# Nanobody variants against a Halobacteria tautomerase

The target is a tautomerase from Halobacteria: MPLLTITTSADPPETRSFLAGVADRYADVMDSETRFLTVNLRRSDREDLWLGRADPEEPIVLLEADIREGRPADQRRTFALAFMQEVRDAWGVPEANMKVVFTEHEGSHLMGYDRIGGDWEP

The starting nanobody, numbered sequentially along the chain: QVQLVESGGGSVQAGGSLRLSCAASGRTRLIYAMAWFRQAPGKERENVAVINWKDGSTYYAESVKGRFTISRDNAKNTVYLQMNSLKPEDTAVYYCAASHIAYTGLPPESEFQYWGQGTQVTVSS

This is the structural model for those sequences.
């Protein structure tokens, strides 16, 4: 039941295929299925985002990943690095202008259609 | 979601050449780097060559520089290892590997998520 929220001031020309790619990569790296993923793209004006080291004229990309607890740190690291490389390559945003944060939740805190989430086992 | 199949292994005399192939299938758009590793009897698996998918940059272990060339055929999702001037020390099982991440250098095996079954290369004197 992961929820991946991307907030950006970038204006990319192709978003649907990019978001599908994010879902595919998450599912592969995290041993999950794309049918249980939500990827949400939120647009913000650049003036409404602040990242201290980013050039004010350059876009910012933030990823907040709300995931079930129990994922190994290596899987989280691999996904975060791959995500940032994909954004840099697809949208031209410098990696220095990105931030990725994982928030881990007990399975009972994640609800999908007709069920409460359970603990993840590898 | 990515499968790797090696081919091209075999026996060759010292000084000879061999070309290994690794065909990738499945969700190959997830690949940012591919590599060849090798493992000789009684030794640890070592990374011998890396190719990055986007910019085509390559990196080699010192022991194979100038003799081995890693390359890619984009149309076939296939990576090659051209091995020239082979030595008995090159005898090993060679493994193809793929990663979600691009690299500058030779990362360890723990950085790669997908692996082939390996192909034997034997170099006789």

All structures and effects described here were computed, and none was measured experimentally.

## H100Y

H100Y, in CDR3, was predicted to be strongly deleterious. The histidine had hydrogen-bonded to target R25 and rested against V29, whereas the tyrosine variant could not be placed reliably on the target. A longer ring with its polar group at the far end probably could not reproduce that fit.

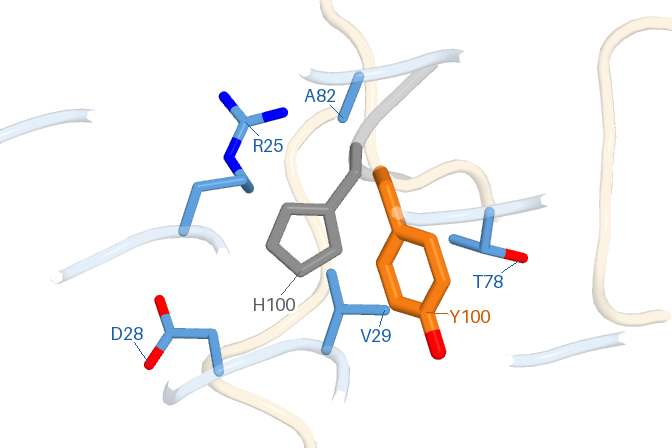
H100Y near target R25, D28 and V29, with the old side chain gray, the new one orange and target residues blue. The close-ups each come from a single predicted structure, whose polar contacts are dashed; only those that persist from model to model count as bonds in the text.

## Y32F and K54D

Pairing Y32F in CDR1 with K54D in CDR2 sent computed binding sharply down, leaving no dependable model of the complex. Phenylalanine lacked the hydroxyl that Y32 had offered to target E86 and D89. Aspartate put a negative charge where K54 had formed a salt bridge with target D89. Either change could have been responsible.

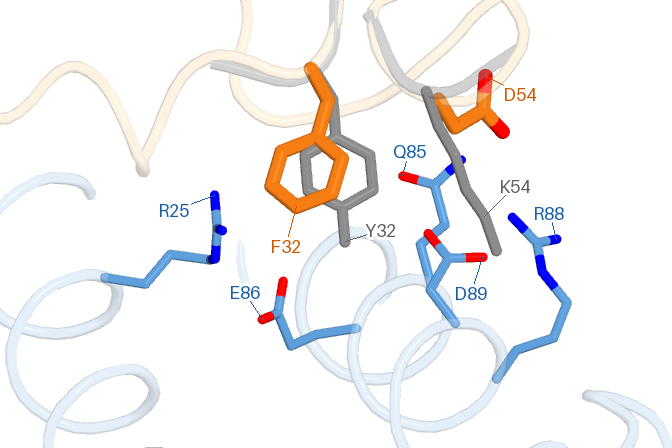
Y32F and K54D laid onto the earlier pose, near target Q85, E86 and D89.

## R27N and L30D

The CDR1 mutations R27N and L30D were together predicted to be highly deleterious, and the binding mode became uncertain. R27 had formed a salt bridge with target D24, while L30 had lain against target D24, R25 and D28. An aspartate between those acidic residues may have been repelled, though the mutations were not separated.

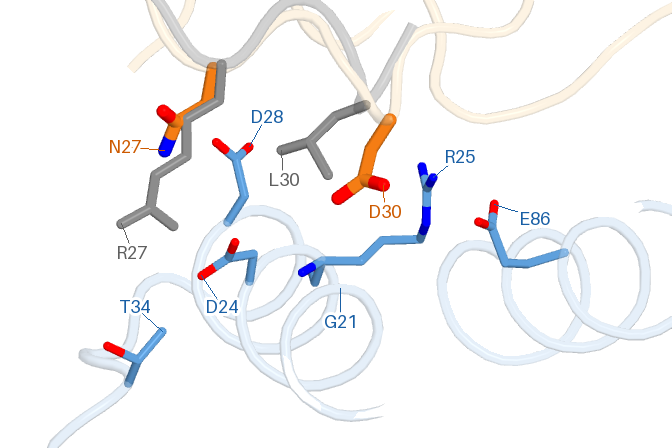
R27N and L30D laid onto the earlier pose, near target D24, R25 and D28.

## L30V

With L30V alone, computed binding went down. Besides its side-chain packing, L30 had made a backbone hydrogen bond to target R25, and the valine variant had no reliable placement. Valine is also hydrophobic but is shorter and branches closer to the backbone, so leucine's reach and shape seemed to matter.

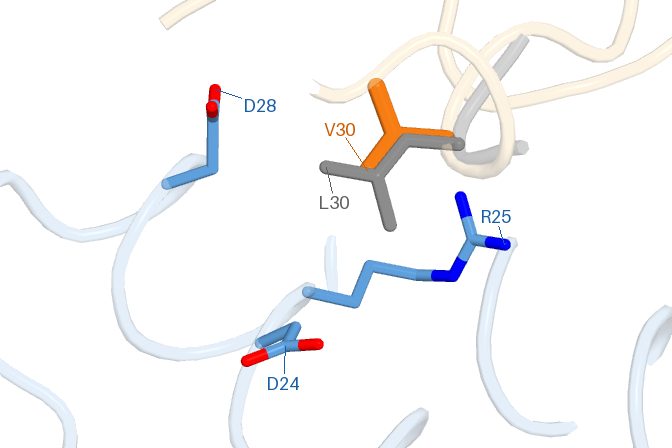
L30V laid onto the earlier pose, beside target D24, R25 and D28.

## R27F

R27F was predicted to be neutral. The salt bridge to target D24 disappeared, and phenylalanine found no lasting partner. Elsewhere, binder H100 gained a hydrogen bond to target D28 and contact with T78, and binder I101 reached target A82. These gains may have offset the loss, or the bridge may have contributed little. The starting design remained the template.

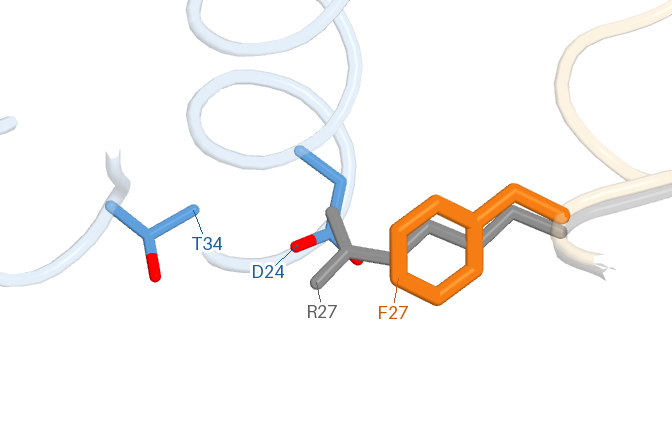
R27F with target D24 and T34.

## I101L

Computed binding went up with I101L in CDR3, and this variant became the template. Isoleucine had touched target T78 and L81, whereas leucine sat against L81 and A82. Binder H100 picked up the T78 contact and a backbone hydrogen bond to target Q85, while binder R27 traded packing against target D24 for a hydrogen bond to its backbone. Moving the side-chain branch outward probably seated the loop better on this nonpolar helical patch.

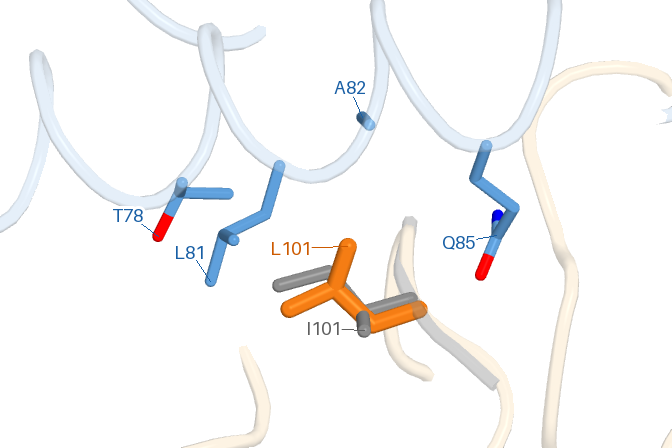
I101L with target T78, L81, A82 and Q85.

## Y32K and Y114H

Combining Y32K with Y114H in CDR3 left computed binding about level, and neither was kept. Lysine replaced the tyrosine's hydrogen bonds with salt bridges to target E86 and D89, but gave up contact with Q85 and approached the positively charged R25. H114 kept the hydrogen bond to target D28 without the tyrosine's packing. Binder Q1 and H100 also lost backbone hydrogen bonds, so gains and losses may have cancelled.

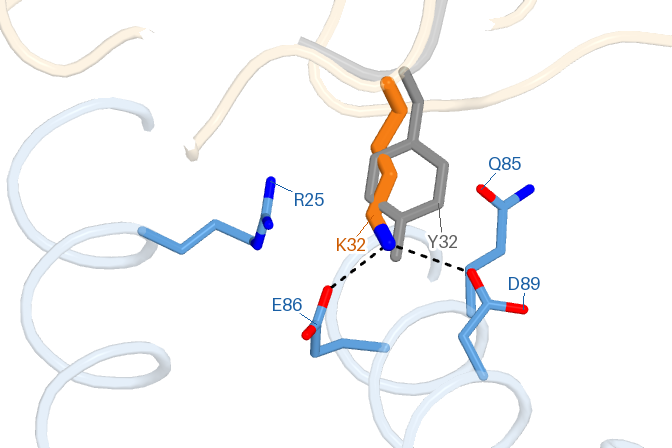
Y32K with target R25, Q85, E86 and D89.

## L101F

L101F was predicted to be severely deleterious. Leucine had fitted against target L81 and A82, but with phenylalanine no trustworthy complex emerged. The rigid aromatic ring was probably too bulky for that spot.

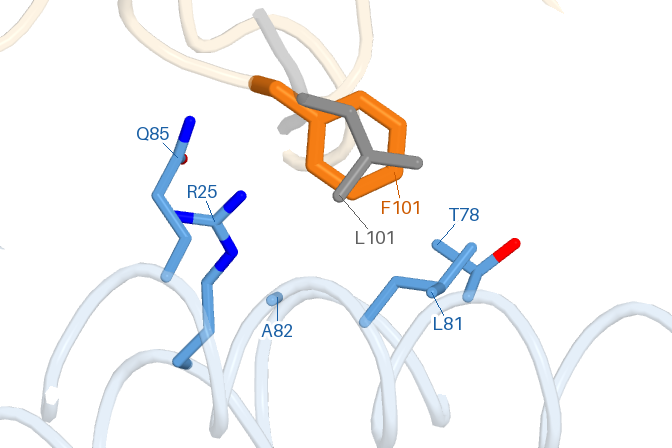
L101F near target T78, L81 and A82.

## Y32F and L101D

Y32F together with L101D brought computed binding far down and left the nanobody's position unresolved. The first removed the hydroxyl facing target E86 and D89, and the second put a carboxylate on the nonpolar surface of target L81 and A82. Burying a charge is costly, but its share of the loss could not be determined.

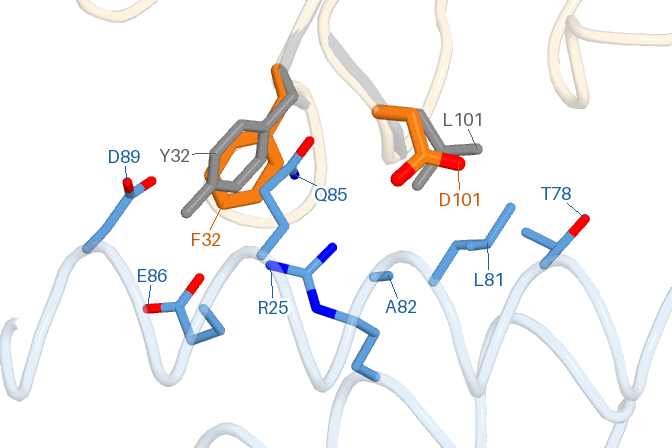
Y32F and L101D laid onto the earlier pose, near target L81, A82, E86 and D89.

## H100I

For H100I, the predicted effect was strongly deleterious, with no convincing docking arrangement. In the template, H100 had hydrogen-bonded to target R25 while nestling against D28, V29 and T78. Isoleucine offered neither a polar group nor a flat ring. Taken with H100Y, this suggested a need for histidine's combination of size and hydrogen bonding.

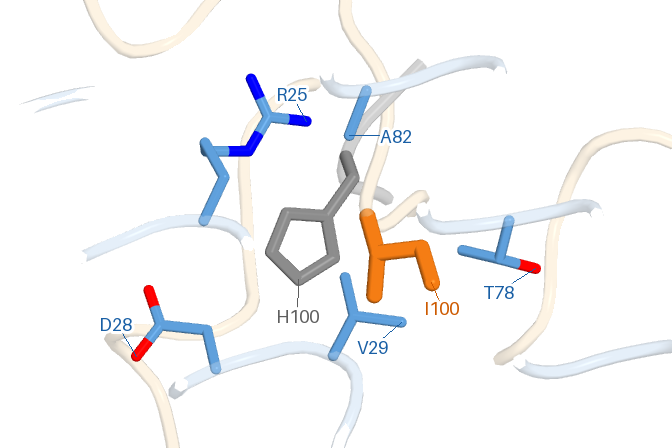
H100I near target R25, D28, V29 and T78.

## L30E and L101F

Computed binding dropped steeply with L30E and L101F, and the interface could not be modelled with confidence. Glutamate brought a negative charge to where L30 had contacted target R25 and D28. Since L101F alone had already caused a large drop, the variant said little about L30E itself.

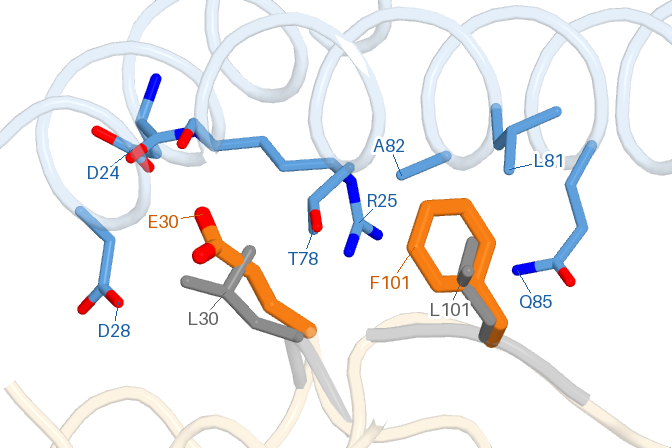
L30E and L101F laid onto the earlier pose, near target R25, D28, L81 and A82.

## L30K and Y114D

L30K with Y114D was predicted to be very deleterious, again without a well-defined complex. Lysine might have suited target D28, but it replaced leucine's packing with a charge close to target R25. Aspartate faced a like charge on target D28, to which Y114 had hydrogen-bonded. Either could have disrupted the interface.

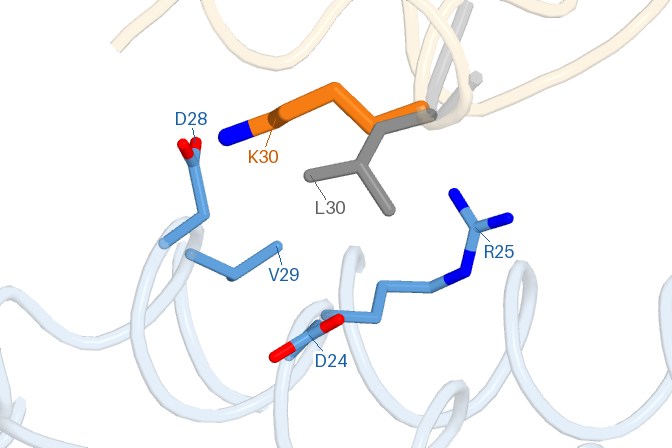
L30K laid onto the earlier pose, near target D24, R25, D28 and V29.

## L101R

L101R drove computed binding down by a wide margin. No dependable contacts replaced those of leucine with target L81 and A82. A long, charged side chain was presumably a poor match for this small hydrophobic patch.

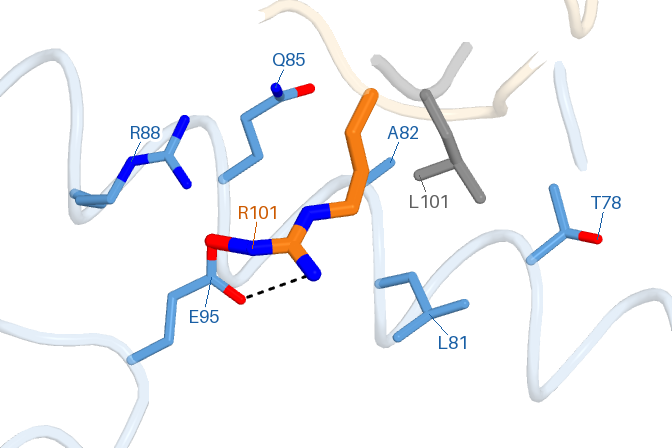
L101R near target L81, A82 and Q85.

## L101M

The milder substitution L101M was also predicted to be strongly deleterious, and its placement was uncertain. Methionine could in principle have covered target L81 and A82, but it is unbranched and more flexible. Hydrophobicity alone did not appear sufficient here.

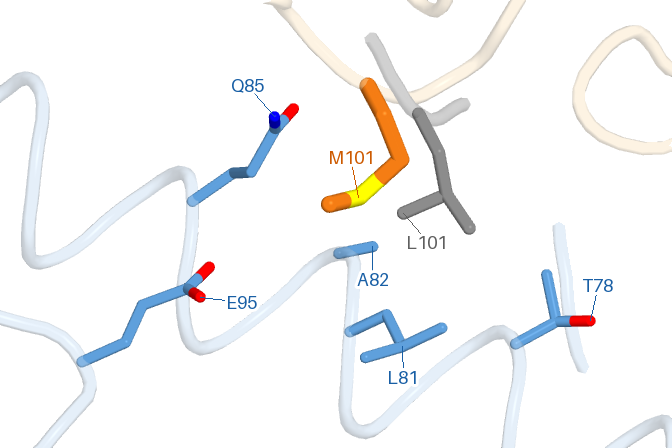
L101M near target T78, L81 and A82.

## Y32R and A102S

Y32R with A102S in CDR3 was predicted to be beneficial, and both entered the template. Arginine formed a salt bridge with target E86 despite lying near R25, and gave up the tyrosine's contacts with Q85 and D89. Serine kept alanine's backbone hydrogen bond to target Q85. Binder K54 gained a hydrogen bond to the backbone of target D89, while binder H100 lost its bond to Q85 and Y114 its packing on D28. The new charge pair may have helped, but neither mutation was tested alone.

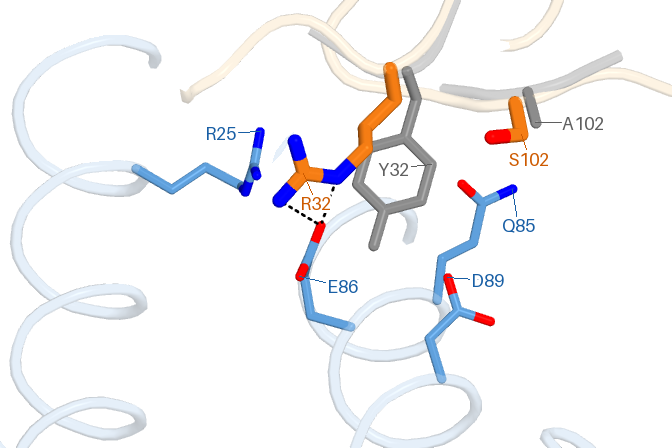
Y32R and A102S with target R25, Q85, E86 and D89.

## S57A and Y103F

With S57A in CDR2 and Y103F in CDR3, computed binding went up, and both were kept. Each removed a hydroxyl from a position that had no persistent contact with the target before or after. The contacts therefore did not explain the gain, although an indirect effect on loop conformation was possible.

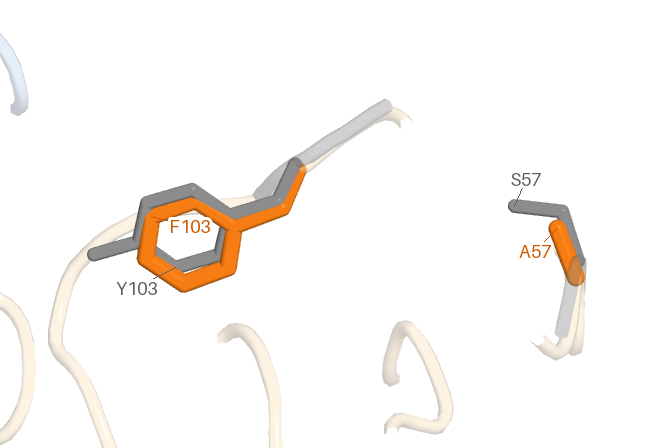
S57A and Y103F, with no target residue close enough to be drawn.

## The final design and what the target wants

The best design carried Y32R, S57A, I101L, A102S and Y103F. Its computed binding was far above that of the start, with moderate confidence in the modelled interface.

Its sequence was: QVQLVESGGGSVQAGGSLRLSCAASGRTRLIRAMAWFRQAPGKERENVAVINWKDGATYYAESVKGRFTISRDNAKNTVYLQMNSLKPEDTAVYYCAASHLSFTGLPPESEFQYWGQGTQVTVSS

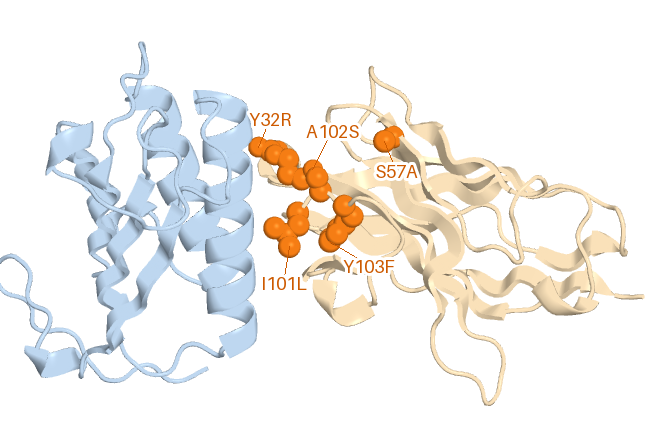
The final complex, with the target pale blue, the binder pale orange and side chains that differ from the start as orange spheres.

The predictions favored three closely fitting binder residues: leucine at 30 against target D24, R25 and D28; histidine at 100, hydrogen-bonded to target R25 and D28 beside V29; and leucine at 101 on target L81 and A82. Isoleucine was workable at 101, but less favorable.

Around these, the models favored polar partners for a largely acidic surface. Binder R27 and R29 paired with target D24, although R27 was replaceable. Position 32 accommodated tyrosine, lysine or arginine, all able to donate hydrogen bonds to target E86, with arginine in the best design. Binder Y114 hydrogen-bonded to target D28, the backbone at 102 to target Q85, and binder E111 paired with target R77.

The predictions argued most clearly against valine at 30, tyrosine or isoleucine at 100, and aromatic, flexible or charged replacements at 101. Charges at 30, aspartate at 54 or 114, and phenylalanine at 32 also looked best avoided, though these appeared only in paired mutations.